Side-chain recognition of an NlpC/P60 domain-containing protein by an antibody Fv

The target was an NlpC/P60 domain-containing protein: MLRKTIILLLFFAITACGPGKKRRTYSKTRTVTVEGSNTDTSPKPKSKKEGRKNAKANRIISTALTYSGTRYKYGGTTKKGMDCSGLVYVSLKENDIMFPRTSYQMALEGEKIQIARVEKGDLLFFKTSKTGKRINHVGLVVDVKGNDIKFIHATTSRGVLVSSLREGYWNSAFVKAMRIL

The starting Fv, numbered sequentially along its heavy (H:) and light (L:) chains, was: VH: DVQLQESGPSLVKPSQTLSLTCSVTGDSSRFNAYSWIRKFPGNRLEYMGYVDDYGDIYYNPSLKSRISITRDTSKNQYYLDLNSVTTEDTATYYCANGPLRYWGQGTLVTVSA VL: DIVLTQSPATLSVTPGNSVSLSCRASQSIDEFLHWYQQKSHESPRLLIKYASERLSGIPSRFRGRGRGTRFRLSINSVETEDFGMYFCQQSVGENWTFGGGTKLEIK

Folding the sequences together gives this model.
Amino acid sequence: MLRKTIILLLFFAITACGPGKKRRTYSKTRTVTVEGSNTDTSPKPKSKKEGRKNAKANRIISTALTYSGTRYKYGGTTKKGMDCSGLVYVSLKENDIMFPRTSYQMALEGEKIQIARVEKGDLLFFKTSKTGKRINHVGLVVDVKGNDIKFIHATTSRGVLVSSLREGYWNSAFVKAMRIL
Amino acid sequence: DVQLQESGPSLVKPSQTLSLTCSVTGDSSRFNAYSWIRKFPGNRLEYMGYVDDYGDIYYNPSLKSRISITRDTSKNQYYLDLNSVTTEDTATYYCANGPLRYWGQGTLVTVSA
Amino acid sequence: DIVLTQSPATLSVTPGNSVSLSCRASQSIDEFLHWYQQKSHESPRLLIKYASERLSGIPSRFRGRGRGTRFRLSINSVETEDFGMYFCQQSVGENWTFGGGTKLEIK
């Protein structure tokens, strides 16, 4: 029974039909337990430098959230329409931070962050293309509660919205997290 | 604290393959991609390409028929292979992280009969 | 390819004086230009990214300016440790290119 279902799902994956067909694959991002992020530390007083970084992250997040509901437009950077990297690019640029315009170039910047240590303001990178092999999607982390990571991004079907990394589609498409602040 | 170090032959004969290793030590878990750059006699720098930690690659079009950049993330090692070399490939070869923030010391490779 | 032309090729200066190095792009590269210093027997060191963003630990006497096709690196009150080669590099797309360099030397 289970093996026949798995074969059927692989059959659909071979046809490259729709991102709605989720695989139950072993991915470190698919693990519901993000061990270490909440068990490593008690709340500690933040340094002056860390406080300034948190404030900057909050401003960038606030900027990104003002674009919620904006429809998708390839190459767009305005409320008339924007793409995934356009949202991140504009949110950083309006806060005096220059950054690459495309998601695959953005993925070269900053430092890689283990999923268990992701914080507000970090970037999440994804491969959602059916035919391409490189990173083609990016989102900005807006909240972390335990192992529930929420990010804002521009989607082709729903425009700019907040999604959870626990959602199977985004979990299986996830590639890496980067810290740029 | 991260260090990158190039290793490989200092002398290669024309028509052979130049093979270099970049070894990364220290806290390299923060790096996401690795680049190769070379500096010719006369101080001209050329970006050769990168490989990232998920196997995505870029090669400079001027080199793409001859170049291969690969990785072994379990050893924190990254490799450059340049096929069919000529004396014009004599250069100091550097490895660096993706955005060229951290560089190795460089290794001079001479291509000579 | 996007060609970056640096001038002058060599710049002789007495320590304490100020200098300005030029980088010109063959087409607009917006602010996607970066400056490197390379001293003798050392690897390149990134000084400034995105035309004007000084990296942590780089002295404030280094200042970058420009957008589009014309970029400058200024060094106010040159110090003896500043002598060496300076390269600009563009990061538009993936086909990154470097300028030919400016040698900063003691007068």
């Amino acid at each position: 029974m289970l093996r026949k279902t798995i074969i059927l799902l692989l059959f659909f994956a071979i046809t490259a039909c729709g991102p709605g067909k989720k695989r139950r694959t072993y991915s470190k991002t698919r693990t519901v337990t993000v061990e270490g992020s909440n068990t490593d530390t008690s709340p500690k007083p933040k340094s002056k430098k860390e406080g300034r970084k948190n404030a900057k992250a909050n401003r960038i997040i606030s900027t990104a959230l003002t674009y919620s509901g904006t429809r998708y437009k390839y190459g767009g950077t305005t409320k008339k329409g924007m793409d995934c990297s356009g949202l991140v690019y504009v949110s950083l640029k309006e806060n005096d931070i220059m950054f690459p315009r495309t998601s695959y170039q953005m993925a070269l910047e900053g430092e890689k962050i283990q999923i268990a240590r992701v914080e507000k303001g970090d970037l999440l990178f994804f491969k959602t293309s059916k035919t391409g092999k490189r990173i083609n999607h990016v989102g900005l982390v807006v909240d972390v509660k335990g192992n529930d990571i929420k990010f804002i991004h521009a989607t082709t079907s729903r425009g700019v919205l907040v999604s959870s990394l626990r959602e199977g589609y985004w979990n299986s498409a996830f590639v890496k997290a980067m810290r740029i602040l | 604290d991260v260090q990158l170090q190039e290793s490989g032959p200092s002398l290669v004969k024309p028509s052979q393959t130049l093979s270099l290793t970049c070894s990364v030590t220290g806290d390299s878990s923060r790096f996401n991609a690795y680049s190769w750059i070379r500096k010719f006699p006369g101080n001209r720098l050329e970006y050769m390409g990168y490989v990232d930690d998920y196997g995505d690659i870029y090669y400079n079009p001027s080199l793409k028929s001859r170049i291969s950049i690969t990785r072994d993330t379990s050893k924190n090692q990254y490799y450059l292979d340049l096929n069919s070399v000529t004396t014009e490939d004599t250069a100091t070869y550097y490895c660096a992280n993706g955005p060229l923030r951290y560089w190795g010391q460089g290794t001079l490779v001479t291509v000579s009969a | 390819d996007i060609v970056l032309t640096q001038s002058p090729a060599t710049l002789s200066v007495t320590p304490g004086n100020s200098v300005s190095l030029s980088c010109r792009a063959s087409q607009s590269i917006d602010e996607f230009l970066h400056w490197y210093q390379q001293k003798s027997h050392e690897s390149p060191r990134l000084l400034i990214k995105y035309a004007s963003e000084r990296l942590s630990g780089i002295p404030s006497r280094f200042r970058g300016r420009g957008r589009g096709t014309r970029f400058r690196l200024s060094i106010n009150s040159v110090e003896t440790e500043d002598f060496g080669m300076y390269f600009c590099q563009q990061s538009v797309g993936e086909n990154w290119t470097f300028g030919g360099g400016t040698k900063l030397e003691i007068k």

All structures and binding effects described here were computed, and none was measured.

The first variant combined H:N32→Y in CDR-H1 with L:E94→W in CDR-L3 and was likely, relative to the starting template, to be highly detrimental to binding. H:N32 had rested against target M178, while L:E94 had lain against target Y104 and formed a salt bridge with R134. The variant could not be placed reliably. Added bulk, lost charge or both may have been responsible.

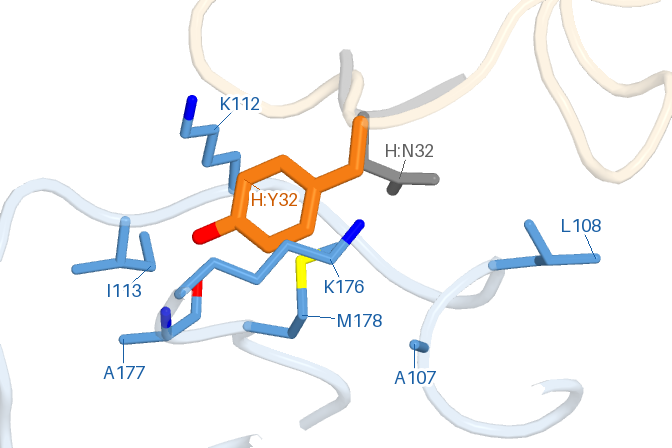
H:N32→Y laid onto the template's pose near target K176 and M178, with the old side chain gray, the new one orange and target residues blue. Throughout, dashed lines are the polar contacts of just the one model drawn; the text counts only contacts that most of the models share.

Following L:Y50→H in CDR-L2, the complex showed severely impaired predicted binding. The tyrosine had covered target M98 and F99 and hydrogen-bonded to E109, whereas histidine gave no dependable pose. A smaller, more polar ring probably suited this hydrophobic loop poorly.

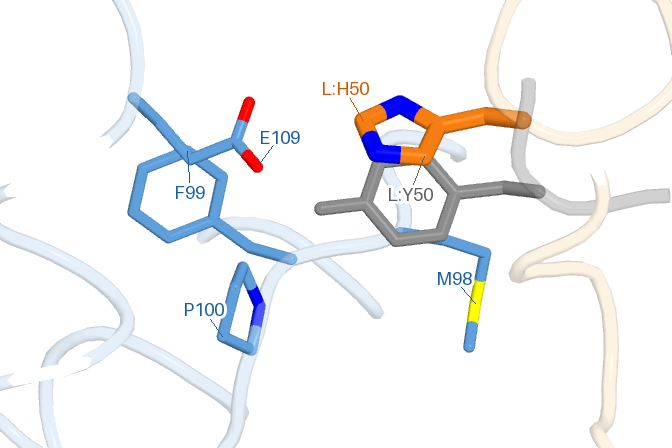
L:Y50→H with target M98, F99, P100 and E109.

Pairing H:D56→R in CDR-H2 with L:E94→G was predicted to be strongly unfavorable. H:D56 had formed a salt bridge with target K127 and leaned on R134. No convincing complex emerged, plausibly because two acids facing this basic patch were removed and a positive charge was added.

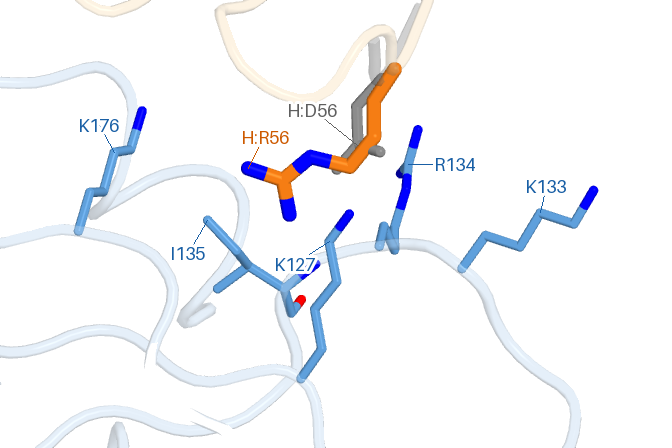
H:D56→R laid onto the template's pose near target K127, K133 and R134.

Together, H:S29→D in CDR-H1, H:D53→Q in CDR-H2 and L:G93→L in CDR-L3 were likely to harm binding greatly. H:S29 had only grazed target K112, H:D53 had formed a salt bridge with it, and the L:G93 backbone had hydrogen-bonded to target Q105. The new pose was uncertain. Glutamine could not preserve the charge pair, and leucine may have crowded the backbone contact.

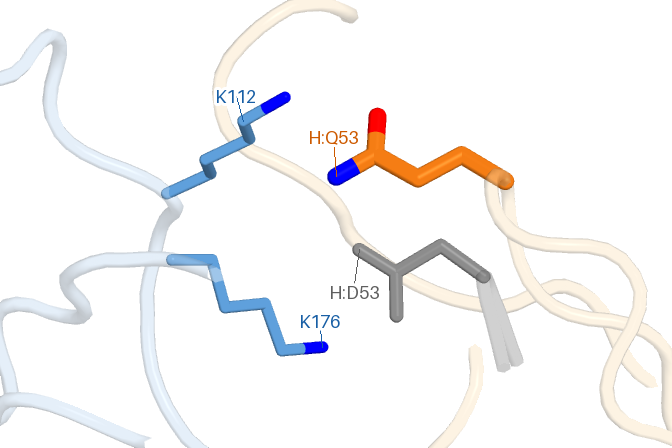
H:D53→Q with target K112 and K176.

After H:N32→T, H:D56→K and L:Y50→K, modelled binding was much weaker. With no reliable pose, the effects could not be separated, but lysine would be expected to repel target K127 from H:56 and to substitute poorly for the ring over M98 and F99 at L:50.

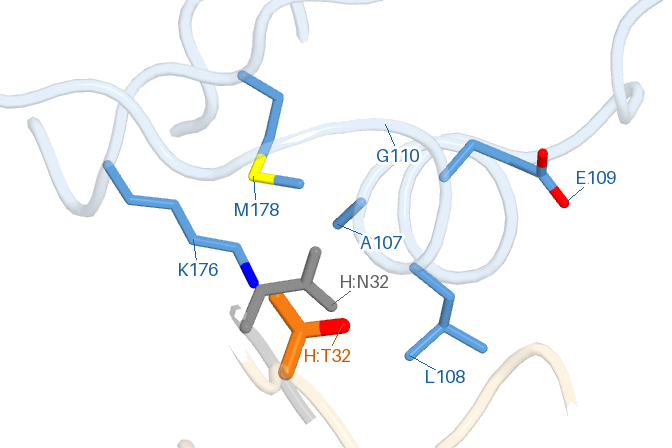
H:N32→T with target L108, K176 and M178.

The CDR-H2 replacements H:Y50→F and H:D56→Y were predicted to be very unfavorable. Phenylalanine kept the contact with target L108, and the new tyrosine still lay against R134, but the salt bridge to K127 was gone. H:Y54 gained packing and a hydrogen bond at target I135, which apparently did not compensate for the lost charge or the missing H:50 hydroxyl.

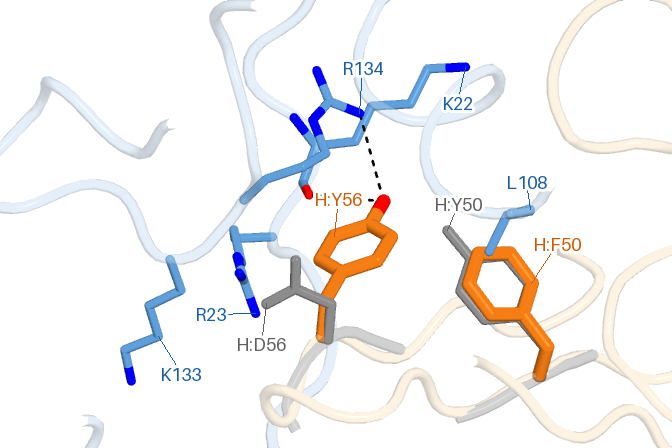
H:D56→Y and H:Y50→F, with the template laid onto the new pose, near target L108, K133 and R134.

Combining L:Y50→H with L:E94→S was likely to be far worse for binding than the template, and again left the pose unresolved. Serine could not form the salt bridge to target R134, but histidine alone had already caused a large predicted loss, so the serine's effect remained unknown.

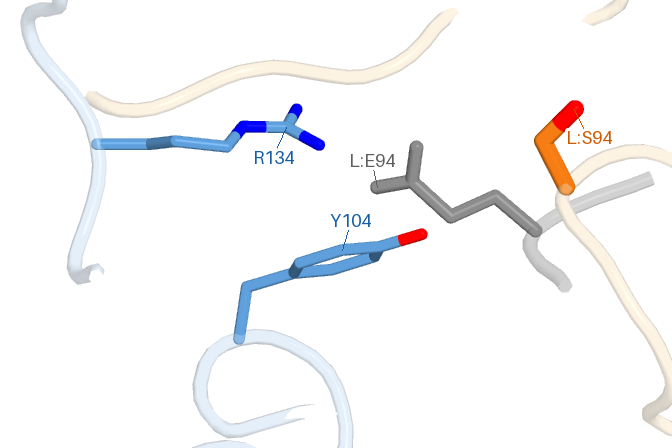
L:E94→S laid onto the template's pose beside target Y104 and R134.

Following L:Y50→N alone, predicted binding was sharply impaired, and no trustworthy pose was found. Asparagine can donate a hydrogen bond but offers little nonpolar surface, which suggested that covering target M98 and F99 was the tyrosine's main contribution.

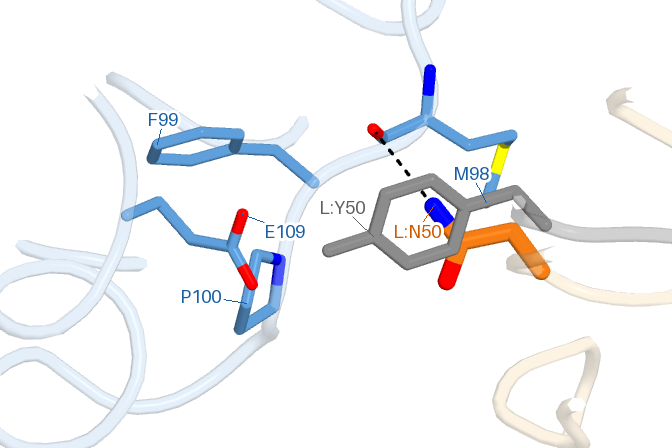
L:Y50→N with target M98, F99, P100 and E109.

H:R30→K in CDR-H1 with H:P99→S in CDR-H3 was predicted to be favorable, and this variant became the template. The arginine had packed and formed a salt bridge with target E111, while lysine only brushed G110 and E111. Serine, like proline, lay at the fringe of target L108 and E109. These contacts did not explain the gain.

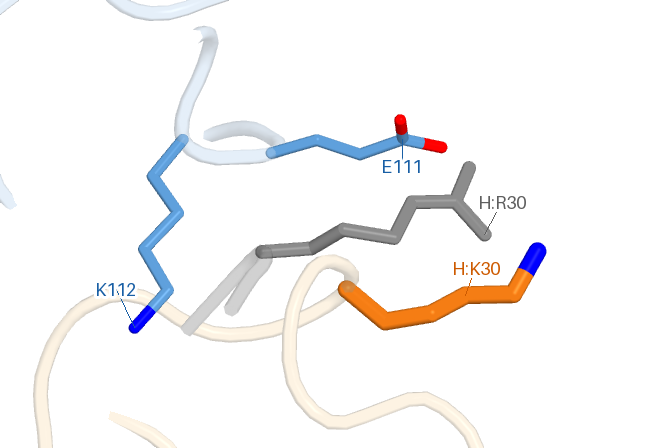
H:R30→K beside target E111 and K112.

H:F31→I in CDR-H1, H:I57→T in CDR-H2 and L:G93→D were likely to be neutral together and were not retained. H:I31 gained a backbone hydrogen bond to target K112, H:T57 remained marginal to R134, and L:D93 kept the backbone bond to Q105. H:N32 moved from target K112 and K176 toward L108, L:Y50 regained a bond to E109, and H:D52 lost a salt bridge to K176. Gains and losses may have cancelled.

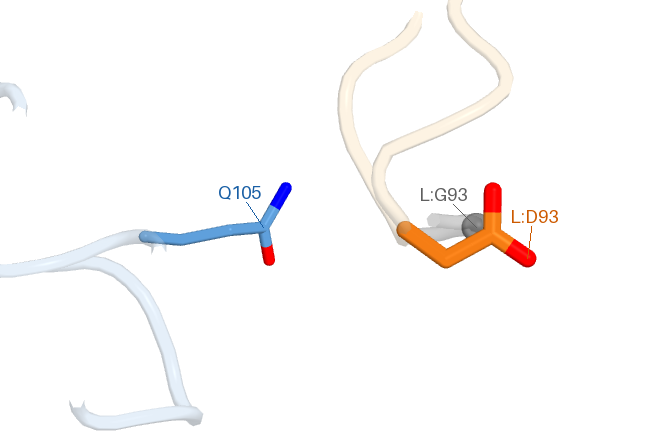
L:G93→D beside target Q105.

Following H:S29→E, H:N32→G and L:V92→K in CDR-L3, the complex showed improved predicted binding, and all three passed into the template. H:E29 lost the serine's backbone hydrogen bond to target K112, but H:K30 formed one instead. Glycine gave up the asparagine's packing on K112 and M178 and its bond to K176, while L:92 stayed peripheral to Q105. CDR-H1 may have settled more comfortably, although no single replacement could be credited.

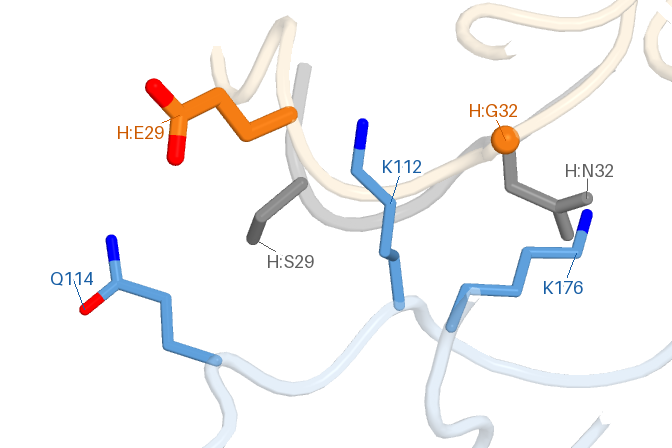
H:N32→G and H:S29→E, with the template laid onto the new pose, near target K112, Q114 and K176.

H:Y50→M and H:Y59→W in CDR-H2, joined by L:G93→H, were predicted to be strongly unfavorable. The Fv shifted, and although H:S99 now packed against target L108, methionine scarcely reached it. L:H93 lost the bond to Q105, and neither residue at H:59 made a lasting contact. A weakened hold on the helix bearing Q105 and L108 was a plausible cause.

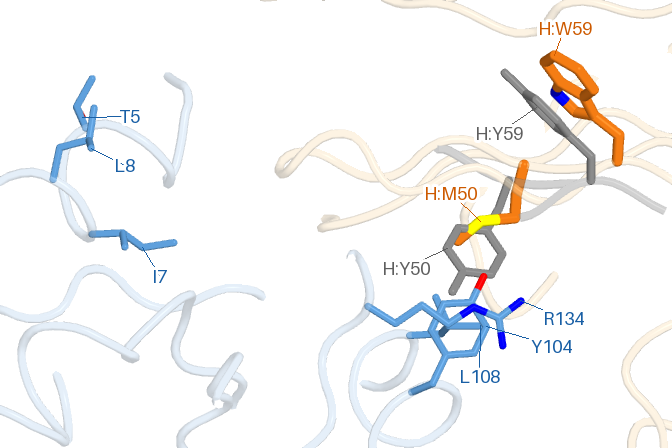
H:Y50→M and H:Y59→W with target Y104, L108 and R134.

H:D53→K with L:S91→T in CDR-L3 was likely to be highly detrimental to binding. Threonine preserved the backbone hydrogen bond to target Q105, but lysine turned the salt bridge with K112 into a meeting of like charges. The pose moved, H:E29 paired with K112, and H:D56 parted from K127. Repulsion seemed the likelier culprit.

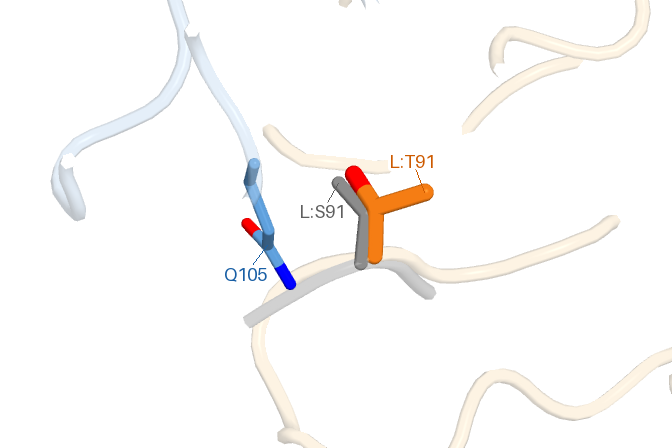
L:S91→T beside target Q105.

After H:Y54→W in CDR-H2, modelled binding improved, and the replacement was kept. Tryptophan lay against target K112, V175 and K176, as tyrosine had. A backbone hydrogen bond to K127 disappeared, and H:E29 gained a salt bridge to K112. The broader ring probably covered the valine and the aliphatic stems of the lysines more fully.

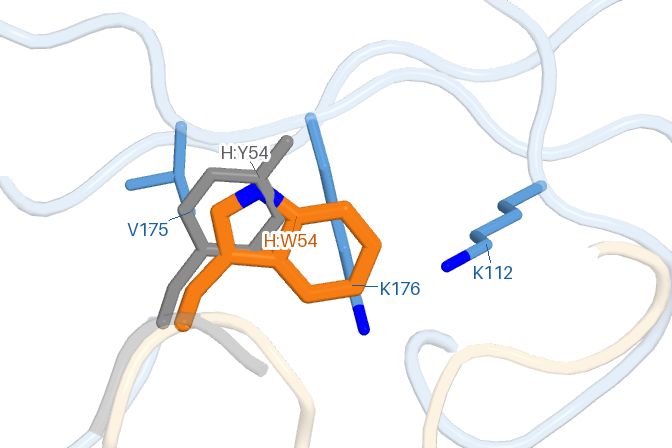
H:Y54→W against target K112, V175 and K176.

The combination of H:D56→G, L:Y50→L and L:E94→D was predicted to be very unfavorable. Leucine still packed on target M98 and F99, and aspartate kept the salt bridge to R134 while hydrogen-bonding to Y104. Glycine, however, gave up contacts with K127, R134 and I135, and the bridges from H:E29 to K112 and H:D52 to K176 vanished. New contacts from L:F32 to target Y89 and L:K49 to E109 apparently could not offset these heavy-chain losses.

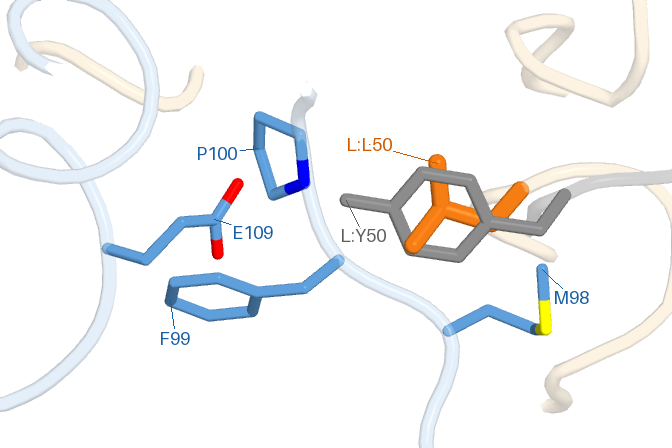
L:Y50→L with target M98, F99, P100 and E109.

The best design thus carried H:S29→E, H:R30→K, H:N32→G, H:Y54→W, H:P99→S and L:V92→K. It had a confidently modelled interface and was predicted to bind far better than the starting Fv. Its sequence was: VH: DVQLQESGPSLVKPSQTLSLTCSVTGDSEKFGAYSWIRKFPGNRLEYMGYVDDWGDIYYNPSLKSRISITRDTSKNQYYLDLNSVTTEDTATYYCANGSLRYWGQGTLVTVSA VL: DIVLTQSPATLSVTPGNSVSLSCRASQSIDEFLHWYQQKSHESPRLLIKYASERLSGIPSRFRGRGRGTRFRLSINSVETEDFGMYFCQQSKGENWTFGGGTKLEIK

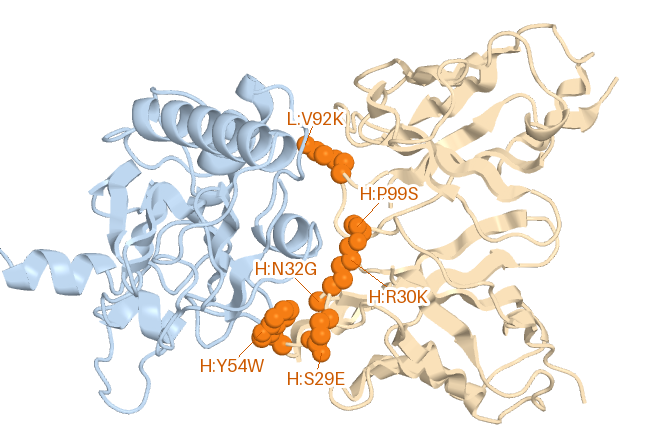
The final complex, with the target pale blue, the Fv pale orange and side chains differing from the start as orange spheres.

The predictions favored acids facing the target's basic residues: H:E29 and H:D53 at K112, H:D52 at K176, H:D56 at K127, L:E94 at R134 and L:E31 at K93. They also favored aromatic cover, with H:W54 on V175 and the neighboring lysines, L:Y50 on M98 and F99, L:F32 on P100, and H:Y50 and L:W96 on L108. The backbones of L:S91 and L:G93 held Q105, while H:K30 engaged E111 and the K112 backbone.

The clearest change to avoid was a smaller, polar residue at L:50. Removing or reversing the charge at H:53, H:56 or L:94, or placing leucine or histidine at L:93, also accompanied large predicted losses, though always alongside other replacements.